The target was the dioxygenase ferredoxin protein (HcaC, bphF).

Target sequence: MTRWVKVCKTDELNDGQLLSFDYDDKKIMVVKMQGKIFATDRTCTHEEADLSTGILTEQGVTCPLHLSVFNLENGNPENLPAEKPLETFNIKTNENEIYVEVP

Starting minibinder sequence: SYRESDLNPAERRKYQRIVAIIRIQIAKLRDMRAAGVPESEIEAHRQIVRDFIRRMREAIAGDPKLRDLLEPHFRELERQ

All structures described here were predicted, and every effect on binding was inferred by computation from those models rather than measured.

The first design substituted K to L at position 14, in the binder's first helix, where the lysine had no lasting contact with the target. It scored above the starting sequence and became the reference, the design on which the next substitutions were made. L14 lightly touched target I55 and L56, so a nonpolar side chain probably suited the edge of this hydrophobic patch better than a charged one.

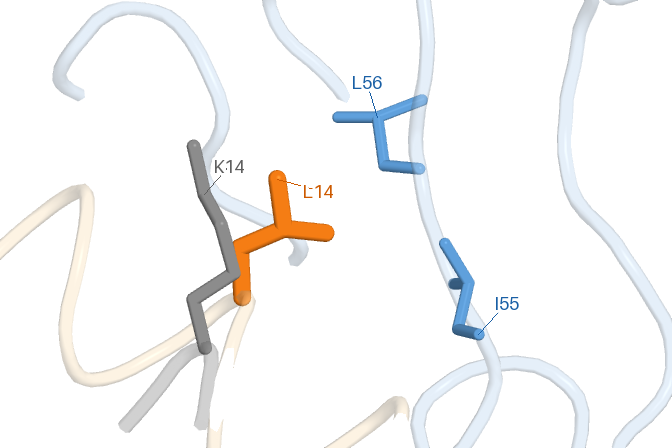
K to L at position 14, with the old side chain in gray, the new one in orange and target I55 and L56 in blue. Dashes in these pictures mark polar contacts in a single prediction; the text follows the consensus of the predictions, so the two can differ.

In the second helix, E to D at position 58 shortened an acidic side chain that only grazed target Q59. The substitution was predicted to be neutral and was not retained. D58 made no persistent contact, which suggested that the glutamate's marginal touch had contributed little.

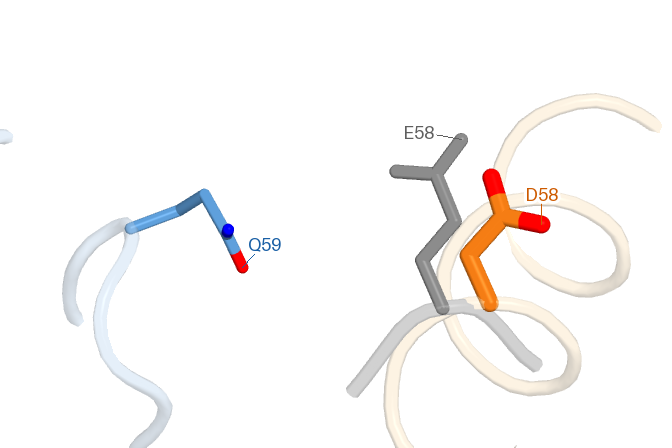
E to D at position 58, shown with target Q59.

R to D at position 13 reversed the charge of a first-helix residue that brushed target D15 and Q17. This design scored above the reference and replaced it. D13 had no stable partner on the target, and binder R17 ceased to pack against target T53. These contacts did not explain the gain.

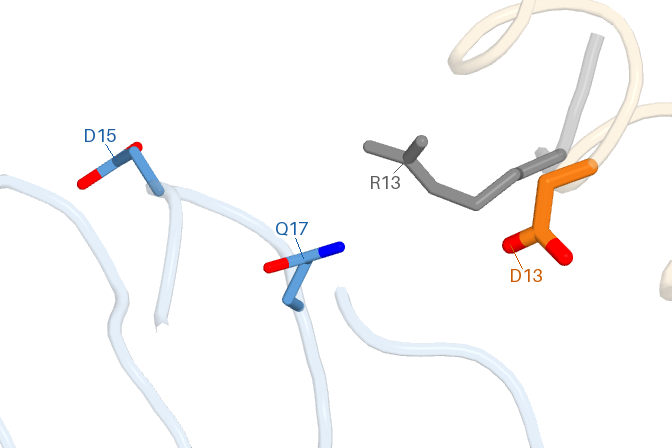
R to D at position 13, shown with target D15 and Q17.

With L14 and D13 in place, the next design substituted R to W at position 55 in the second helix. The arginine had formed hydrogen bonds to target T62 and the backbone of L67, and had rested against V69. The change was predicted to be deleterious. W55 lay against target T57 and T62 without hydrogen bonding, and its broad, rigid ring may have been awkward to accommodate along these strands.

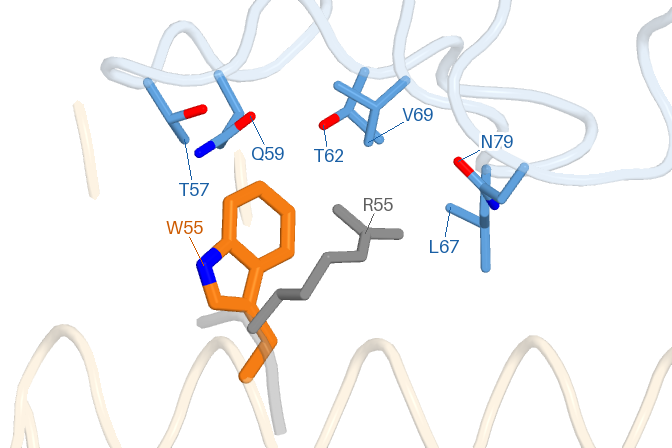
R to W at position 55, among target residues including T57, T62, L67 and V69.

R to Q at position 17 altered a first-helix residue that donated hydrogen bonds to the backbone of target S52 and G54. The design scored far below the reference. Q17 only skimmed target G54 and I55, and binder R55 lost its hydrogen bond to target T62. Glutamine can also donate hydrogen bonds, but it probably lacked the reach and geometry with which arginine's guanidinium group met these carbonyls.

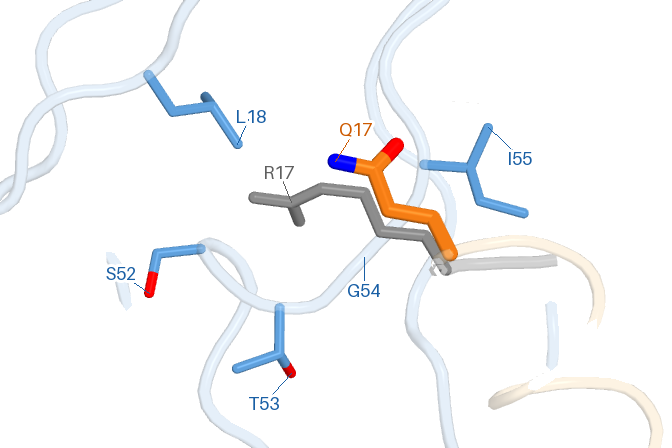
R to Q at position 17, shown with target L18 and S52 through I55.

Farther along the same helix, Q to M at position 25 removed an amide that hydrogen-bonded to the backbone of target P64 and L65 while the side chain leaned on L67. This substitution was predicted to be deleterious. M25 preserved only the packing against target L67. Since methionine is similar in length to glutamine, the missing polar group was the likely cause.

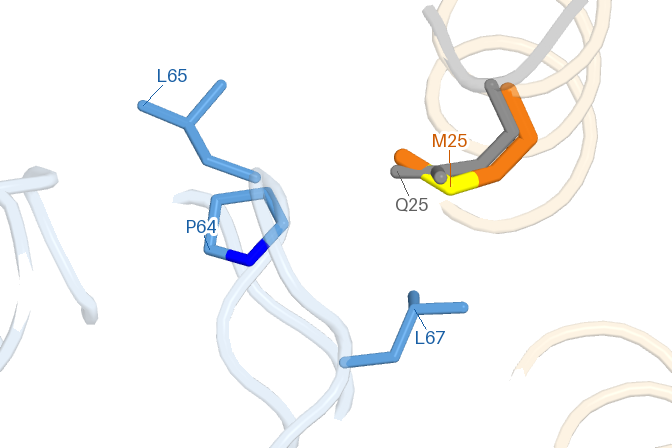
Q to M at position 25, shown with target P64, L65 and L67.

Q to I at position 25 put a branched hydrocarbon in place of the same glutamine, with its bonds to the target's P64 and L65 backbone. The result scored below the reference. I25 packed against target L67, while binder R55 gained a backbone hydrogen bond with target Q59 and binder A59 settled against target T57. These additions apparently did not repay the loss of the amide.

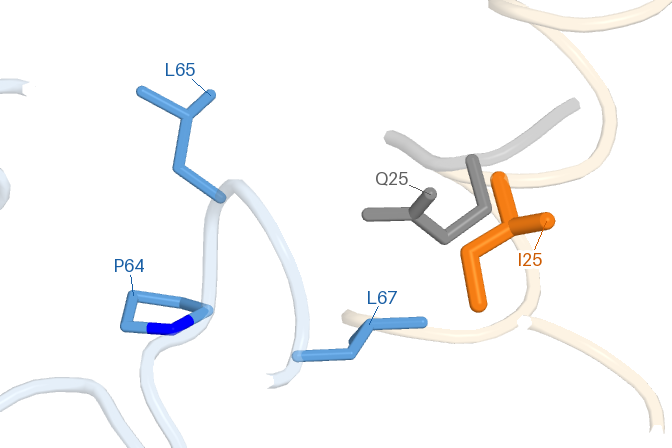
Q to I at position 25, shown with target P64, L65 and L67.

In the second helix, I to Y at position 48 enlarged a residue that lay against target L67. The substitution was predicted to be beneficial, and this design became the reference. Y48 reached target loop residues L80 and P81, and binder V49 took up packing on target L67, although binder R55 lost its hydrogen bond to target T62. Aromatic rings pack well against proline, and the gain probably came from covering more nonpolar surface without leaving the old patch bare.

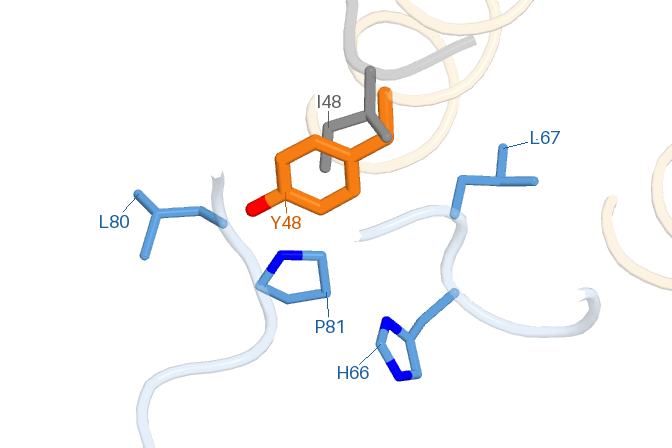
I to Y at position 48, shown with target H66, L67, L80 and P81.

K to I at position 28 replaced a first-helix lysine that formed a salt bridge with target E47 and a hydrogen bond to the backbone of L65. The design scored below the new reference. I28 made only glancing contact with target L65. A short, uncharged side chain could supply neither polar interaction, which likely accounted for the decline.

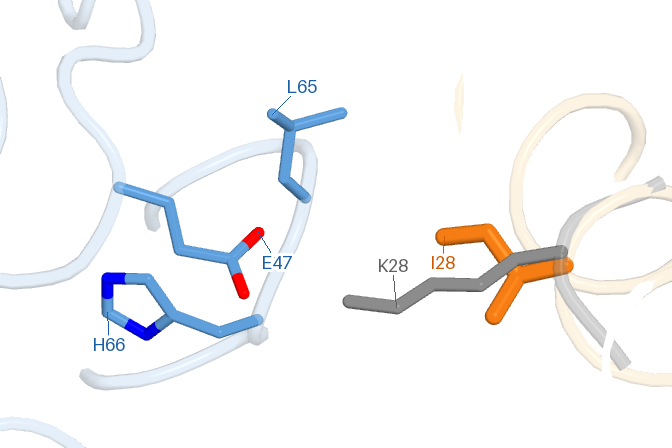
K to I at position 28, shown with target E47, L65 and H66.

Q to N at position 25 shortened by one methylene the side chain whose amide bonded to the backbone of target P64 and L65. The predicted effect was deleterious. N25 still bonded to target P64 and packed against L67, but the bond to L65 was gone. Around target I55, binder L14 and R17 gained packing and binder F52 lost it. The amide seemed to need glutamine's full length to engage the loop completely.

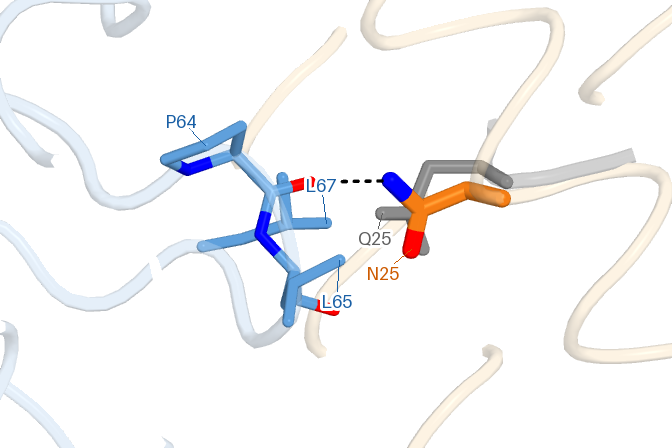
Q to N at position 25, shown with target P64, L65 and L67.

The next design substituted F to L at position 52, where the second helix laid a phenyl ring against target I55, T62 and L67. It scored far below the reference. The binder could not be placed on the target with confidence, so no new contacts could be assigned. Leucine may have been too small, or of unsuitable shape, to span the surface covered by the flat ring.

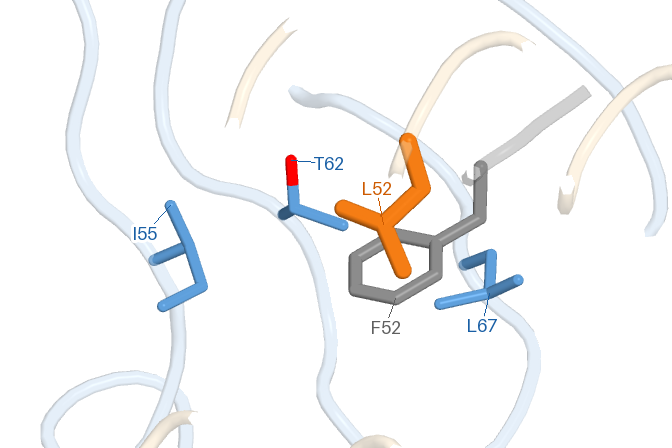
F to L at position 52, shown with target I55, T62 and L67.

F to Y at position 52 added a hydroxyl to the ring that sat among target I55, T62 and L67. This substitution was predicted to be strongly deleterious. Y52 remained against target T62 and L67 but no longer packed with I55. The site probably had little room for the hydroxyl, or no partner to offset the cost of removing it from water.

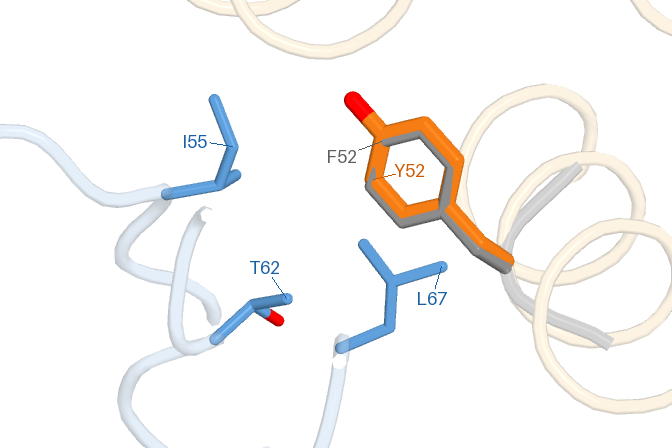
F to Y at position 52, shown with target I55, T62 and L67.

Y to E at position 48 exchanged the ring resting on target L80 and P81 for an acidic side chain. The design scored below the reference, so the tyrosine stayed. E48 formed a hydrogen bond to target N79 and still packed against P81, but gave up L80. A polar bond at the surface, where water competes for it, was apparently worth less than the ring's broader coverage.

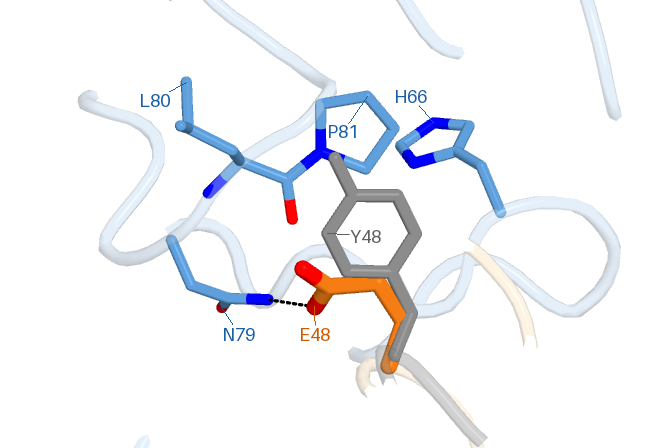
Y to E at position 48, shown with target H66, N79, L80 and P81.

R to W at position 17 introduced an indole where arginine had bonded to the backbone of target S52 and G54. A strongly deleterious effect was predicted, and no reliable arrangement of the complex emerged. Without contacts to inspect, the explanation remained tentative: a bulky ring with a lone NH was unlikely to reproduce the guanidinium's bonding pattern.

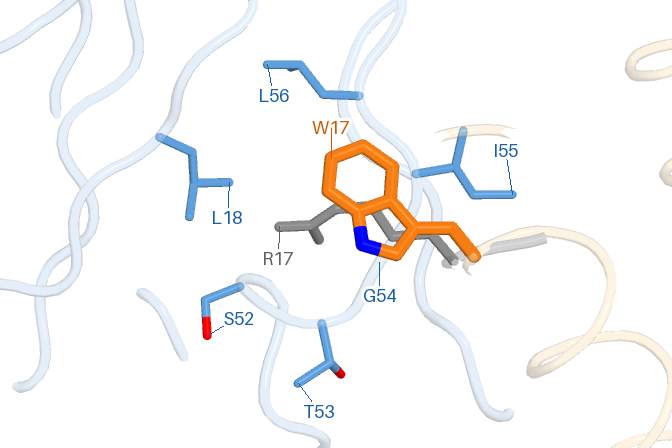
R to W at position 17, shown with target L18 and S52 through L56.

Q to V at position 25 placed a small, branched residue where glutamine had engaged target P64, L65 and L67. The design scored far below the reference. V25 kept only the packing against target L67, and binder K28 also lost its hydrogen bond to the backbone of target L65. This wider loss of bonds to the loop may explain why valine cost more than methionine or isoleucine.

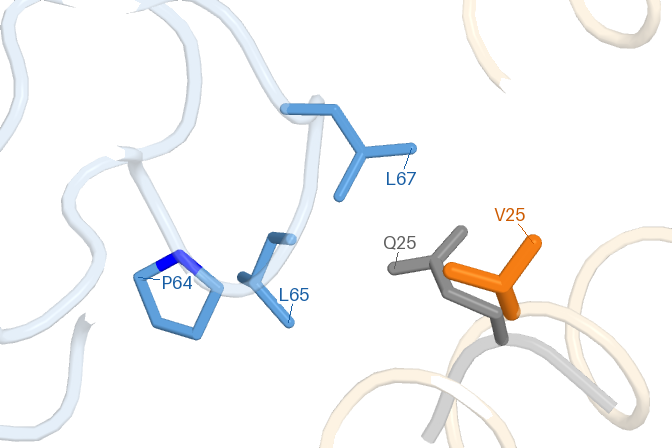
Q to V at position 25, shown with target P64, L65 and L67.

In the first helix, I to T at position 21 made a residue that packed against target I55 and P64 smaller and more polar. Scoring above the reference, this design was carried forward in its place. T21 kept the same packing partners, and binder I24 now also met target P64. The smaller side chain may have let the helix settle more closely against the loop.

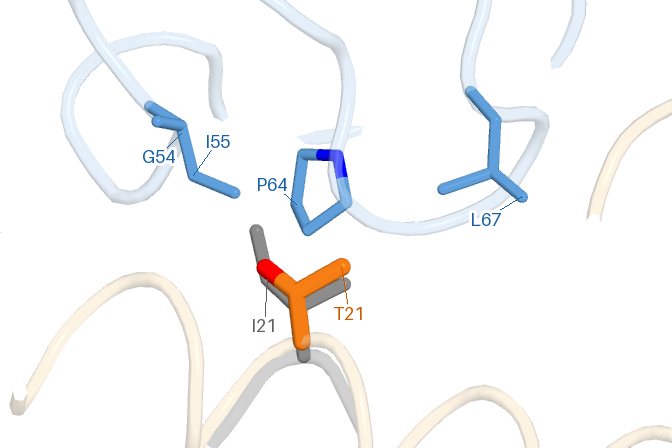
I to T at position 21, shown with target G54, I55, P64 and L67.

On that background, R to H at position 17 put an imidazole in place of the group bonded to the backbone of target S52 and G54. The substitution was predicted to be strongly deleterious. H17 rested against target T53 and G54 without those hydrogen bonds. Binder R55 regained its bond to target T62, while binder I24 lost its packing with target P64. As with glutamine and tryptophan, the likely deficit was the absence of a long, flexible donor.

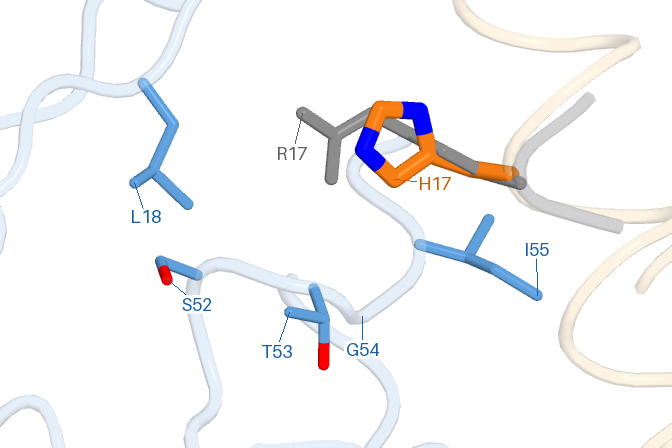
R to H at position 17, shown with target L18 and S52 through I55.

R to G at position 55 removed a side chain that, in this reference, hydrogen-bonded to the backbone of target L67 and lay against V69. The design scored about level with the reference, which was kept. G55 had no consistent contact with the target. The arginine's remaining interactions therefore seemed to add little, and tryptophan's earlier penalty may have reflected its bulk or the loss of the bond to target T62 present at that stage.

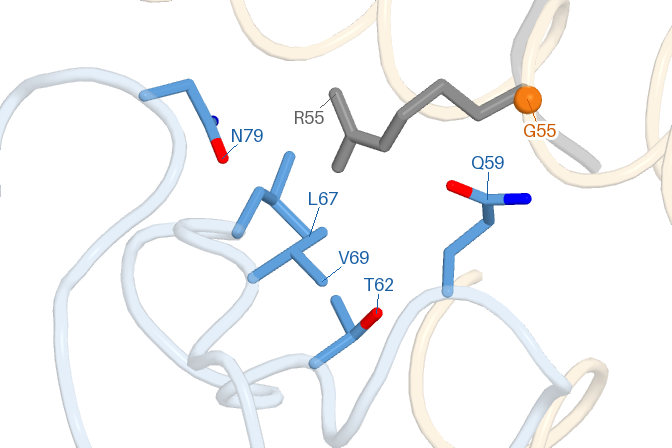
R to G at position 55, among target residues including T62, L67 and V69.

H to K at position 45 changed a second-helix residue that had only faint contact with target L65 and H66. The predicted effect was neutral, and the histidine was retained. K45 formed a hydrogen bond to the backbone of target L65, but binder K28 lost its own bond there. Binder I24 and V49 also lost their packing against target P64 and L67, respectively. The new contact appeared to be a trade rather than an addition.

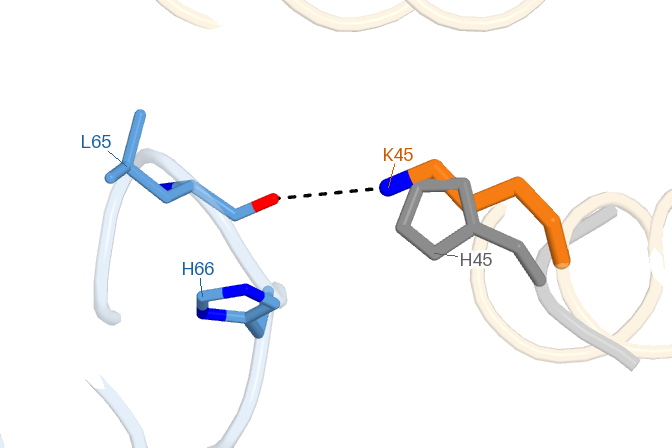
H to K at position 45, shown with target L65 and H66.

The best design of the series thus combined R to D at position 13, K to L at position 14, I to T at position 21 and I to Y at position 48. It scored far above the starting sequence, and its interface was predicted with confidence.

Final sequence: SYRESDLNPAERDLYQRIVATIRIQIAKLRDMRAAGVPESEIEAHRQYVRDFIRRMREAIAGDPKLRDLLEPHFRELERQ

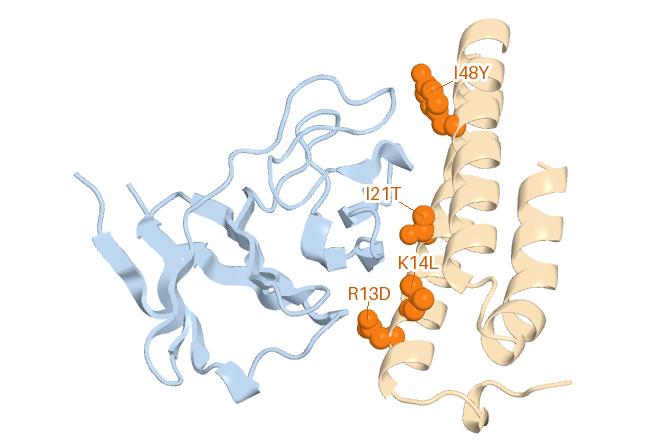
The whole final complex, with the target in pale blue, the binder in pale orange and the side chains that differ from the start as orange spheres.

The predictions favored a binder whose first helix supplied hydrogen bond donors of suitable length to the target's exposed backbone. These were arginine at position 17 for target S52 and G54, glutamine at position 25 for target P64 and L65, and lysine at position 28 for target L65 and the charge of E47. From the second helix they favored aromatic packing, with phenylalanine at position 52 against target I55, T62 and L67, and tyrosine at position 48 against target L80 and P81. Around these anchors, the models preferred a compact threonine at binder position 21, leucine at position 14 and, for reasons the contacts left unclear, aspartate at position 13.

The changes to avoid, on the same computed evidence, were above all replacing binder R17 or F52, even with apparently similar residues, and placing valine at position 25. Other ways of shortening or removing the amide at position 25 were also disfavored, as were isoleucine at position 28, glutamate at position 48 and tryptophan at position 55. Binder positions 45 and 58 tolerated the substitutions tried, and position 55 could lose its side chain with little predicted effect on binding.